Design review of a nanobody against a Lachnospiraceae stress-response A/B barrel domain-containing protein

The target was a stress-response A/B barrel domain-containing protein from Lachnospiraceae: MINHIVMWKLKDFAEGRTKDENIDLLINGYEELKKHIPQIKDAYIKKNIEPKDGNFDTILFTRFNNKEEMESYLNHPEHKKYSALCKKLREDRASVDFED

The starting nanobody, numbered sequentially rather than by an antibody scheme, was: QVQLVESGGGLVQPGGSLRLSCAASGSLRSLNLVGWYRQAPGEQRESVASMLGGDVTFYADSVKGRFTISRDNAKNTVALQMNSLKPEDTAVYYCHAMKFSSRGNVDYWGQGTQVTVSS

Structure prediction before any mutation:
């Protein structure tokens, strides 16, 4: 199994919305994206309960059967649209991939 | 509260086109996700097209390239242009919207409009 973890720190205001509004948009937007990418074995996105210095605002956990499915997901046109939205809204991103 | 009312359904021959419209009683600007679902008899309701944040669109694979979702915030309407219709597109089509909040999301559904594709 391949695990792909992404964290975002969002801008305070972007695209006519506050940070909290944009967090909600990304969380619910990911649930919509999942309907269009069957390669995802398991996935969830969560908000940080109380951001502190050095914390990020959200975490996305995705899991795939293998590296090929993860790369198909990363290259999926719908994923690219979602990623472009994230890029407009975030000020920082961190990620890690690991194998079980 | 938001009420959604669909229109534009009907009977059309294969290869034909229809344009569905959904009128909202409240502001569409406050709705973070708008879209269209469909349900054929004996089937589960399925997402057809959706629009996130006013500009990011998603489509079911079965309709991609044939259907186009659009939104007019001034007229408070969401439209679905359906081209190259096939018999398997026959279903009741529902307008759907969702308001996101930290306290929970609220779904709004229209009553549905029948689309029948038959020769």
């Amino acid at each position: 199994m391949i695990n792909h973890i992404v964290m975002w720190k969002l801008k305070d205001f972007a695209e006519g919305r506050t940070k909290d509004e944009n967090i909600d948009l990304l969380i619910n937007g990911y649930e919509e994206l999942k309907k269009h990418i069957p390669q995802i074995k398991d996935a969830y996105i969560k908000k940080n309960i109380e951001p502190k210095d050095g914390n990020f605002d959200t975490i996305l956990f995705t899991r795939f059967n293998n590296k090929e499915e993860m790369e198909s997901y990363l290259n999926h046109p719908e994923h690219k649209k979602y990623s472009a939205l994230c890029k407009k809204l975030r000020e920082d991103r961190a990620s890690v991939d690991f194998e079980d | 509260q938001v009420q959604l009312v669909e229109s534009g359904g009907g009977l059309v021959q294969p290869g034909g086109s229809l344009r569905l419209s959904c009128a909202a009683s409240g502001s569409l600007r406050s709705l973070n996700l708008v879209g269209w679902y469909r349900q054929a008899p004996g089937e589960q309701r399925e997402s057809v097209a959706s629009m996130l944040g006013g500009d990011v669109t998603f489509y079911a694979d079965s309709v991609k390239g044939r259907f186009t979702i659009s939104r007019d915030n001034a007229k408070n309407t969401v439209a679905l242009q359906m081209n190259s219709l096939k018999p398997e597109d026959t279903a009741v089509y529902y307008c759907h919207a969702m308001k996101f909040s930290s306290r929970g999301n609220v779904d709004y559904w229209g009553q549905g409009t029948q689309v029948t594709v038959s020769s």

All structures and effects on binding described here were predicted by a model, not measured at the bench.

Round 1 made the replacement Gly53Leu in CDR2, where the glycine grazed target Arg17 and Leu25. Predicted affinity was far lower, and the starting sequence remained the working design. No reliable pose emerged, perhaps because the site could not accommodate a bulky hydrophobic group.

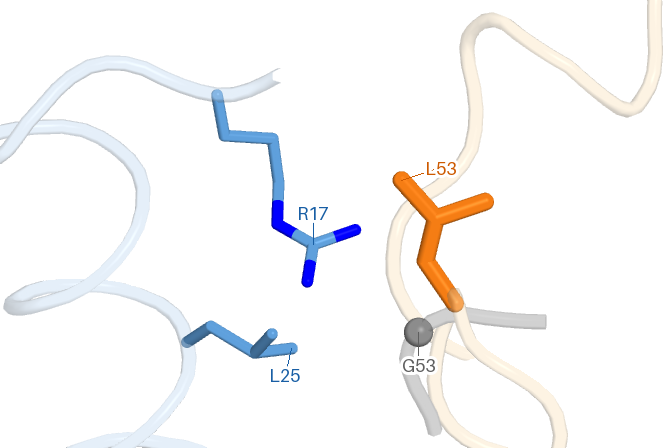
Gly53Leu, with the old residue gray, the new one orange, and target Arg17 and Leu25 blue. Only one of the repeated predictions is pictured each time, with dashes for its possible hydrogen bonds; only those that persist from model to model count as bonds in the text.

Round 2 tried Met98Ser at a CDR3 position with no consistent target contact. The variant ranked higher and became the working design. Serine made no steady contact either, so the contacts did not explain the gain.

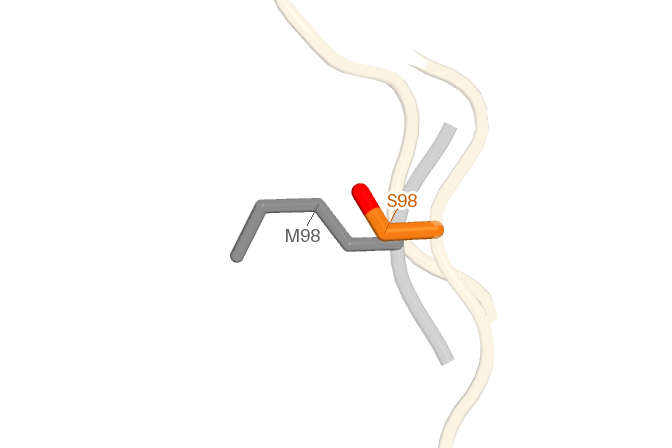
Met98Ser, with no target residue near enough to draw.

In round 3, Phe58Ile replaced a CDR2 ring lying against target Glu32, Leu33, His36 and Glu78. It scored below the working design. Isoleucine reached only Glu32 and His36, and binder Tyr59 lost its backbone hydrogen bond to target His36, suggesting that the smaller side chain covered this patch less well.

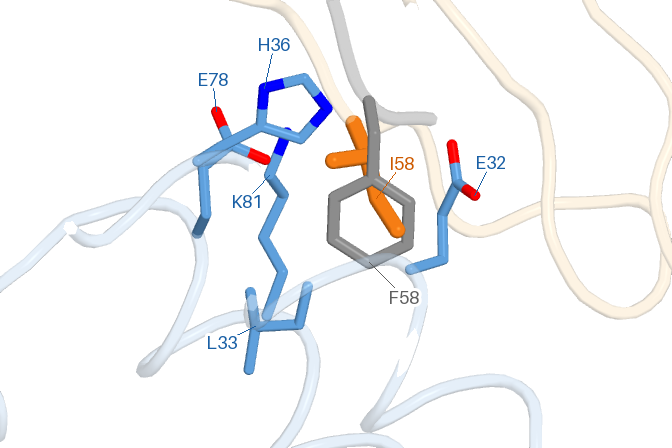
Phe58Ile with target Glu32, Leu33, His36, Glu78 and Lys81.

Round 4 introduced Asn105Ile in CDR3, where asparagine hydrogen-bonded to target Asn28. The variant underperformed in silico. Isoleucine rested against Asn28 instead, which in this setting apparently did not repay the lost bond.

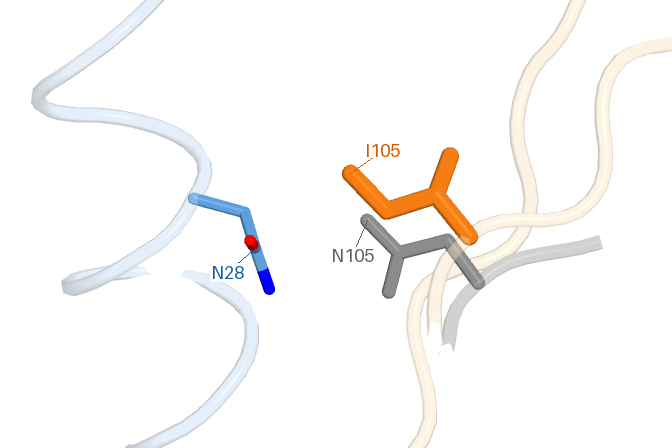
Asn105Ile beside target Asn28.

Round 5 combined Leu31Met, Gly53Asp, Phe58Ile and Phe100His. Leu31 in CDR1 had no lasting contact, Gly53 and Phe58 sat as described above, and Phe100 in CDR3 lay against target Asp24, Leu25 and Asn28. Predicted affinity was higher, and all four were carried forward. Met31 made no steady contact, Asp53 formed a salt bridge with target Arg17, and Ile58 touched target Glu32, Leu33 and His36. His100 met target Asp24, Ile27 and Asn28, with a backbone hydrogen bond to Asn28. The new polar contacts may have helped, but this round alone could not credit any one replacement.

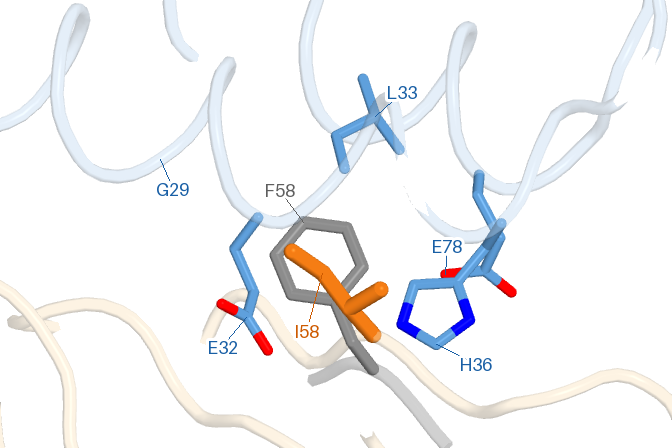
Phe58Ile with target Gly29, Glu32, Leu33, His36 and Glu78.

Round 6 applied Asp53Ala to the residue paired with target Arg17. The ranking was essentially unchanged, and Asp53 stayed. Alanine leaned on target Leu25 instead, so the salt bridge seemed dispensable provided the side chain remained small.

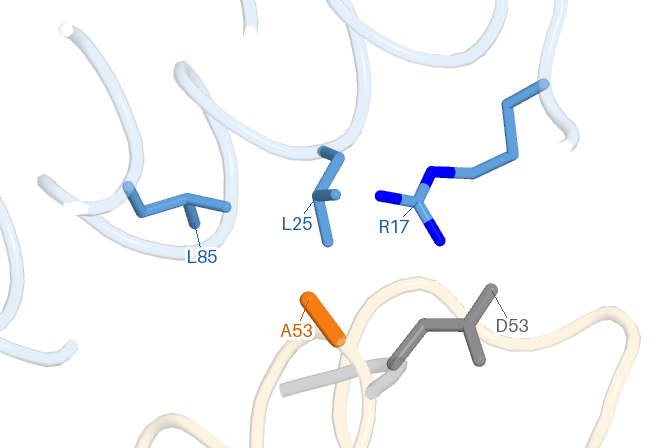
Asp53Ala with target Arg17, Leu25 and Leu85.

In round 7, Leu52Ala shortened a CDR2 side chain seated on target Leu25 and Gly29. The variant ranked far lower and could not be placed with confidence. Glycine leaves a hollow on a helix surface, which leucine probably filled and alanine could not.

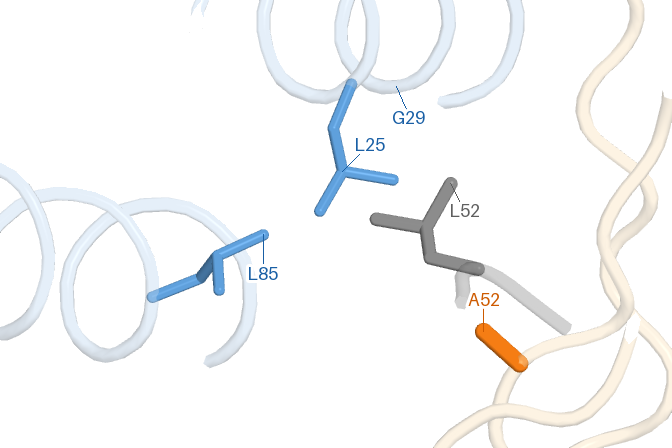
Leu52Ala with target Leu25, Gly29 and Leu85.

Round 8 tested Asn105Tyr, with the asparagine now hydrogen-bonded to target Glu31. It scored far below the working design. Tyrosine only brushed target Asn28, which lost hydrogen bonds to the backbone of binder Lys99 and His100 while gaining one to Ser98. The large ring may have unsettled CDR3.

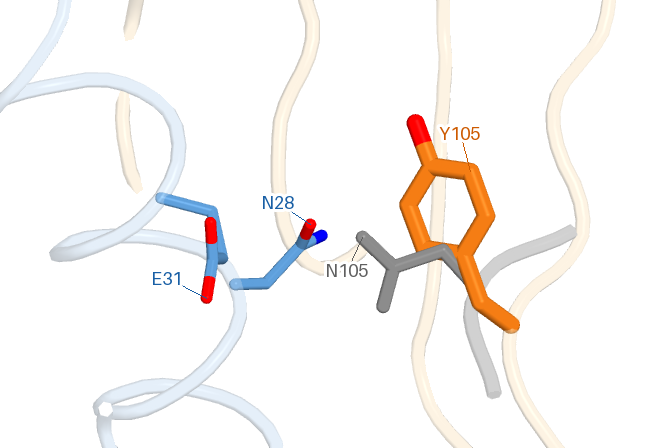
Asn105Tyr with target Asn28 and Glu31.

Round 9 made Leu33Ala in the binder's CDR1, where leucine pressed on target Asn28 and Glu32. Predicted affinity was much lower. Alanine scarcely reached either, and binder Tyr37, Ser47 and Ser50 lost contacts with target Glu32. Although some contacts formed elsewhere, leucine appeared to brace this cluster.

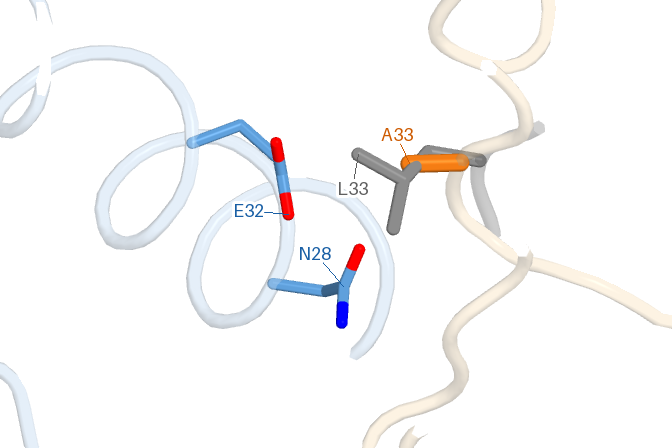
Binder Leu33Ala with target Asn28 and Glu32.

Round 10 combined Leu33Arg, Asp53Phe, Val56Glu and Ile58Arg. On the target, the outgoing leucine touched Asn28 and Glu32, the aspartate Arg17, the valine Leu85, and the isoleucine Glu32, Leu33 and His36. This variant ranked far lower, with no dependable pose. Placing charges at three packing positions was a plausible cause, as was bulk at 53, but their effects could not be separated.

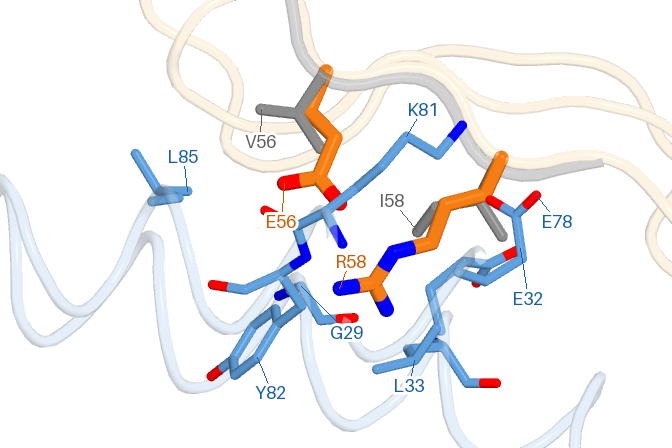
Ile58Arg and Val56Glu laid onto the earlier pose, with target residues including Glu32, Leu33, Glu78 and Leu85.

In round 11, His100Phe restored the starting residue where histidine contacted target Asp24, Ile27 and Asn28. It underperformed by a wide margin in silico. Phenylalanine lay on target Asp24, Leu25 and Asn28 without the backbone hydrogen bond, and binder Tyr37 lost its hold on target Glu32. This reversal isolated His100 as important to the working design, probably because its smaller, polar ring seated the loop better.

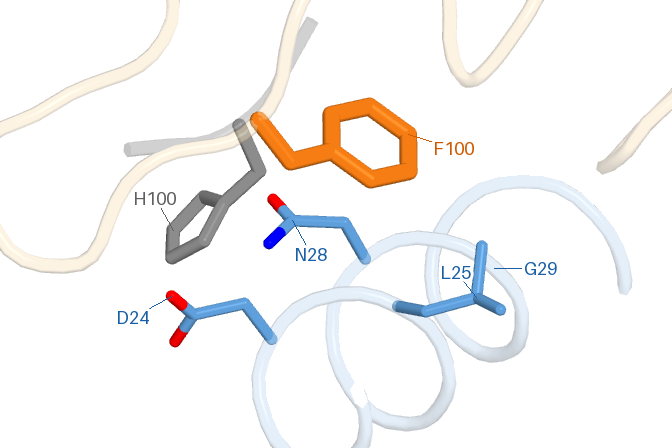
His100Phe, the old binder laid onto the new pose, with target Asp24, Leu25, Asn28 and Gly29.

Round 12 returned to the leucine over target Leu25 and Gly29 with Leu52Tyr. Predicted affinity was far lower, and no convincing pose was found. Taken with the alanine result, this suggested a site closely matched to leucine's size.

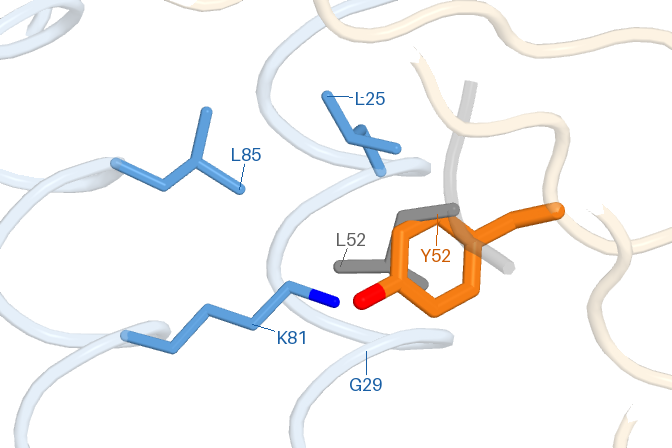
Leu52Tyr with target Leu25, Gly29, Lys81 and Leu85.

Round 13 repeated Asn105Ile, this time on an asparagine bonded to target Glu31. It outperformed the working design in silico and was kept. Isoleucine lay against target Asn28 and Glu31, and binder His100 gained a hydrogen bond to target Asp24. The contrast with round 4 may have arisen because the backbone of binder Lys99 and His100 now bonded to Asn28, freeing position 105 for packing.

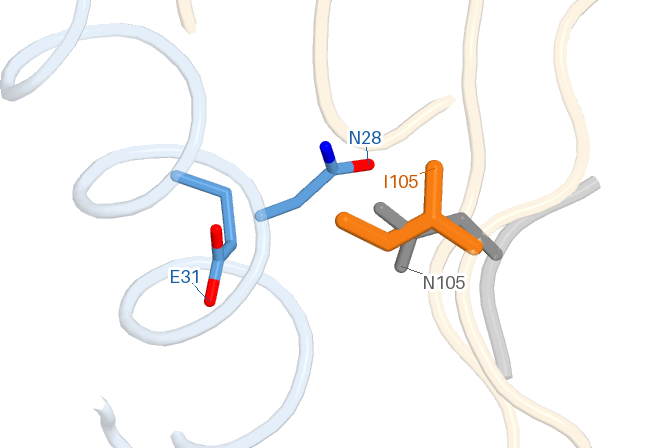
Asn105Ile with target Asn28 and Glu31.

In round 14, Val56Ile enlarged the CDR2 residue resting on target Leu85. The variant ranked lower. Isoleucine kept that contact, but binder Thr57 lost a hydrogen bond to target Lys81, and binder Leu33 came away from target Asn28. The extra carbon may have nudged the interface out of place.

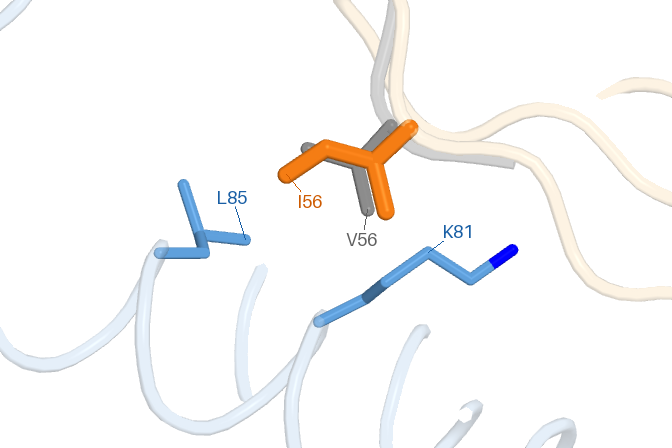
Val56Ile with target Lys81 and Leu85.

Round 15 tried Asn32Gln in CDR1, where asparagine sat against target Asp24, Leu25 and Asn28. It scored below the working design. Glutamine kept those neighbours and hydrogen-bonded to Asn28, as did the backbone of binder Ser98, but the backbone bonds from binder Lys99 and His100 disappeared. The longer amide probably disturbed a better arrangement.

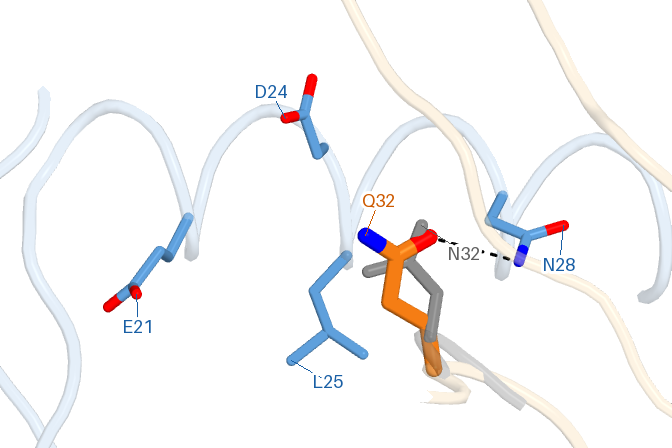
Asn32Gln with target Glu21, Asp24, Leu25 and Asn28.

Round 16 combined Asn32Leu, Leu52Tyr, Thr57Ser and Tyr59Leu. On the target, the asparagine touched Asp24, Leu25 and Asn28 and the leucine Leu25 and Gly29, while the threonine hydrogen-bonded to Lys81 and the tyrosine's backbone to Glu78. Predicted affinity was much lower. The pose shifted, with Leu32 on target Asp24 and Leu25, and Tyr52 on target Gly29, Tyr82 and Leu85. Ser57 and Leu59 made only glancing contact. Round 12 made Tyr52 a likely contributor, though the others could have shared the blame.

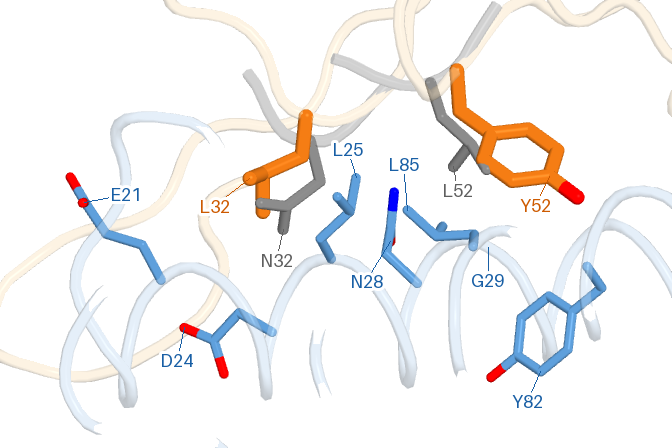
Leu52Tyr and Asn32Leu with target residues including Asp24, Leu25, Gly29, Tyr82 and Leu85.

Round 17 made His100Leu, where histidine touched target Ile27 and hydrogen-bonded to target Asp24 and Asn28. The variant ranked far lower and gave no trustworthy pose. Like phenylalanine, leucine has no polar side-chain atoms, which this site seemed to prefer.

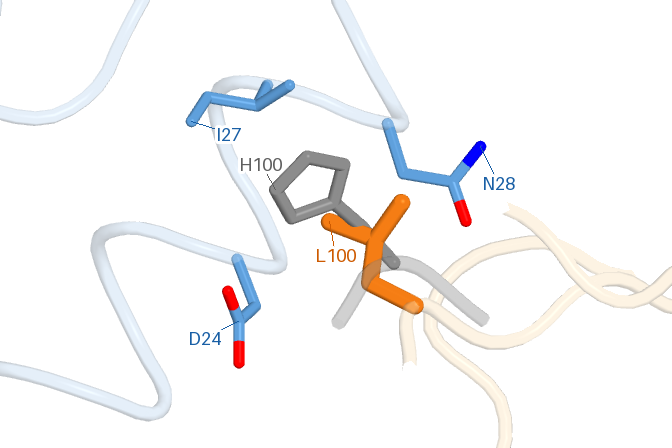
His100Leu laid onto the earlier pose, with target Asp24, Ile27 and Asn28.

The best design came from round 13 and carried Leu31Met, Gly53Asp, Phe58Ile, Met98Ser, Phe100His and Asn105Ile. It ranked far higher than the start, and its interface was predicted with confidence.

Its sequence was: QVQLVESGGGLVQPGGSLRLSCAASGSLRSMNLVGWYRQAPGEQRESVASMLDGDVTIYADSVKGRFTISRDNAKNTVALQMNSLKPEDTAVYYCHASKHSSRGIVDYWGQGTQVTVSS

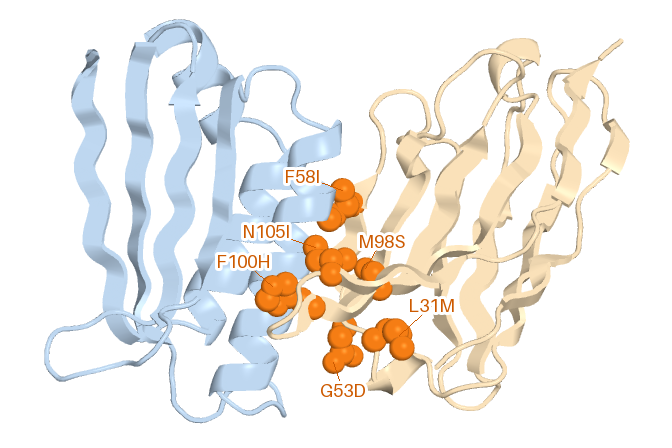
The final complex, with the target pale blue, the binder pale orange and side chains that differ from the start as orange spheres.

The predictions favored a binder fitted closely to the target's helical surface from Asp24 to His36. That meant leucine at binder position 52 over target Leu25 and Gly29, leucine at 33 against target Asn28 and Glu32, and histidine at 100 beside target Asp24 and Asn28. They also preferred binder Asn32, Val56 and Ser98, with Ile105 helping only after the round 5 replacements. Framework Tyr37 and Ser47 and CDR2 Ser50 hydrogen-bonded to target Glu32, while binder Thr57, Tyr59 and Lys64 engaged target Lys81 or Glu78, though none of these was tested alone. Position 53 accepted small residues with or without charge, and neither Met31 nor Ile58 was shown to help by itself.

The models disfavored shrinking either key leucine, adding bulk at 32, 52, 53 or 56, placing tyrosine at 105, or making 100 purely hydrophobic. Variants that gave up the Lys99 and His100 backbone bonds to target Asn28 ranked lower even when they gained other contacts.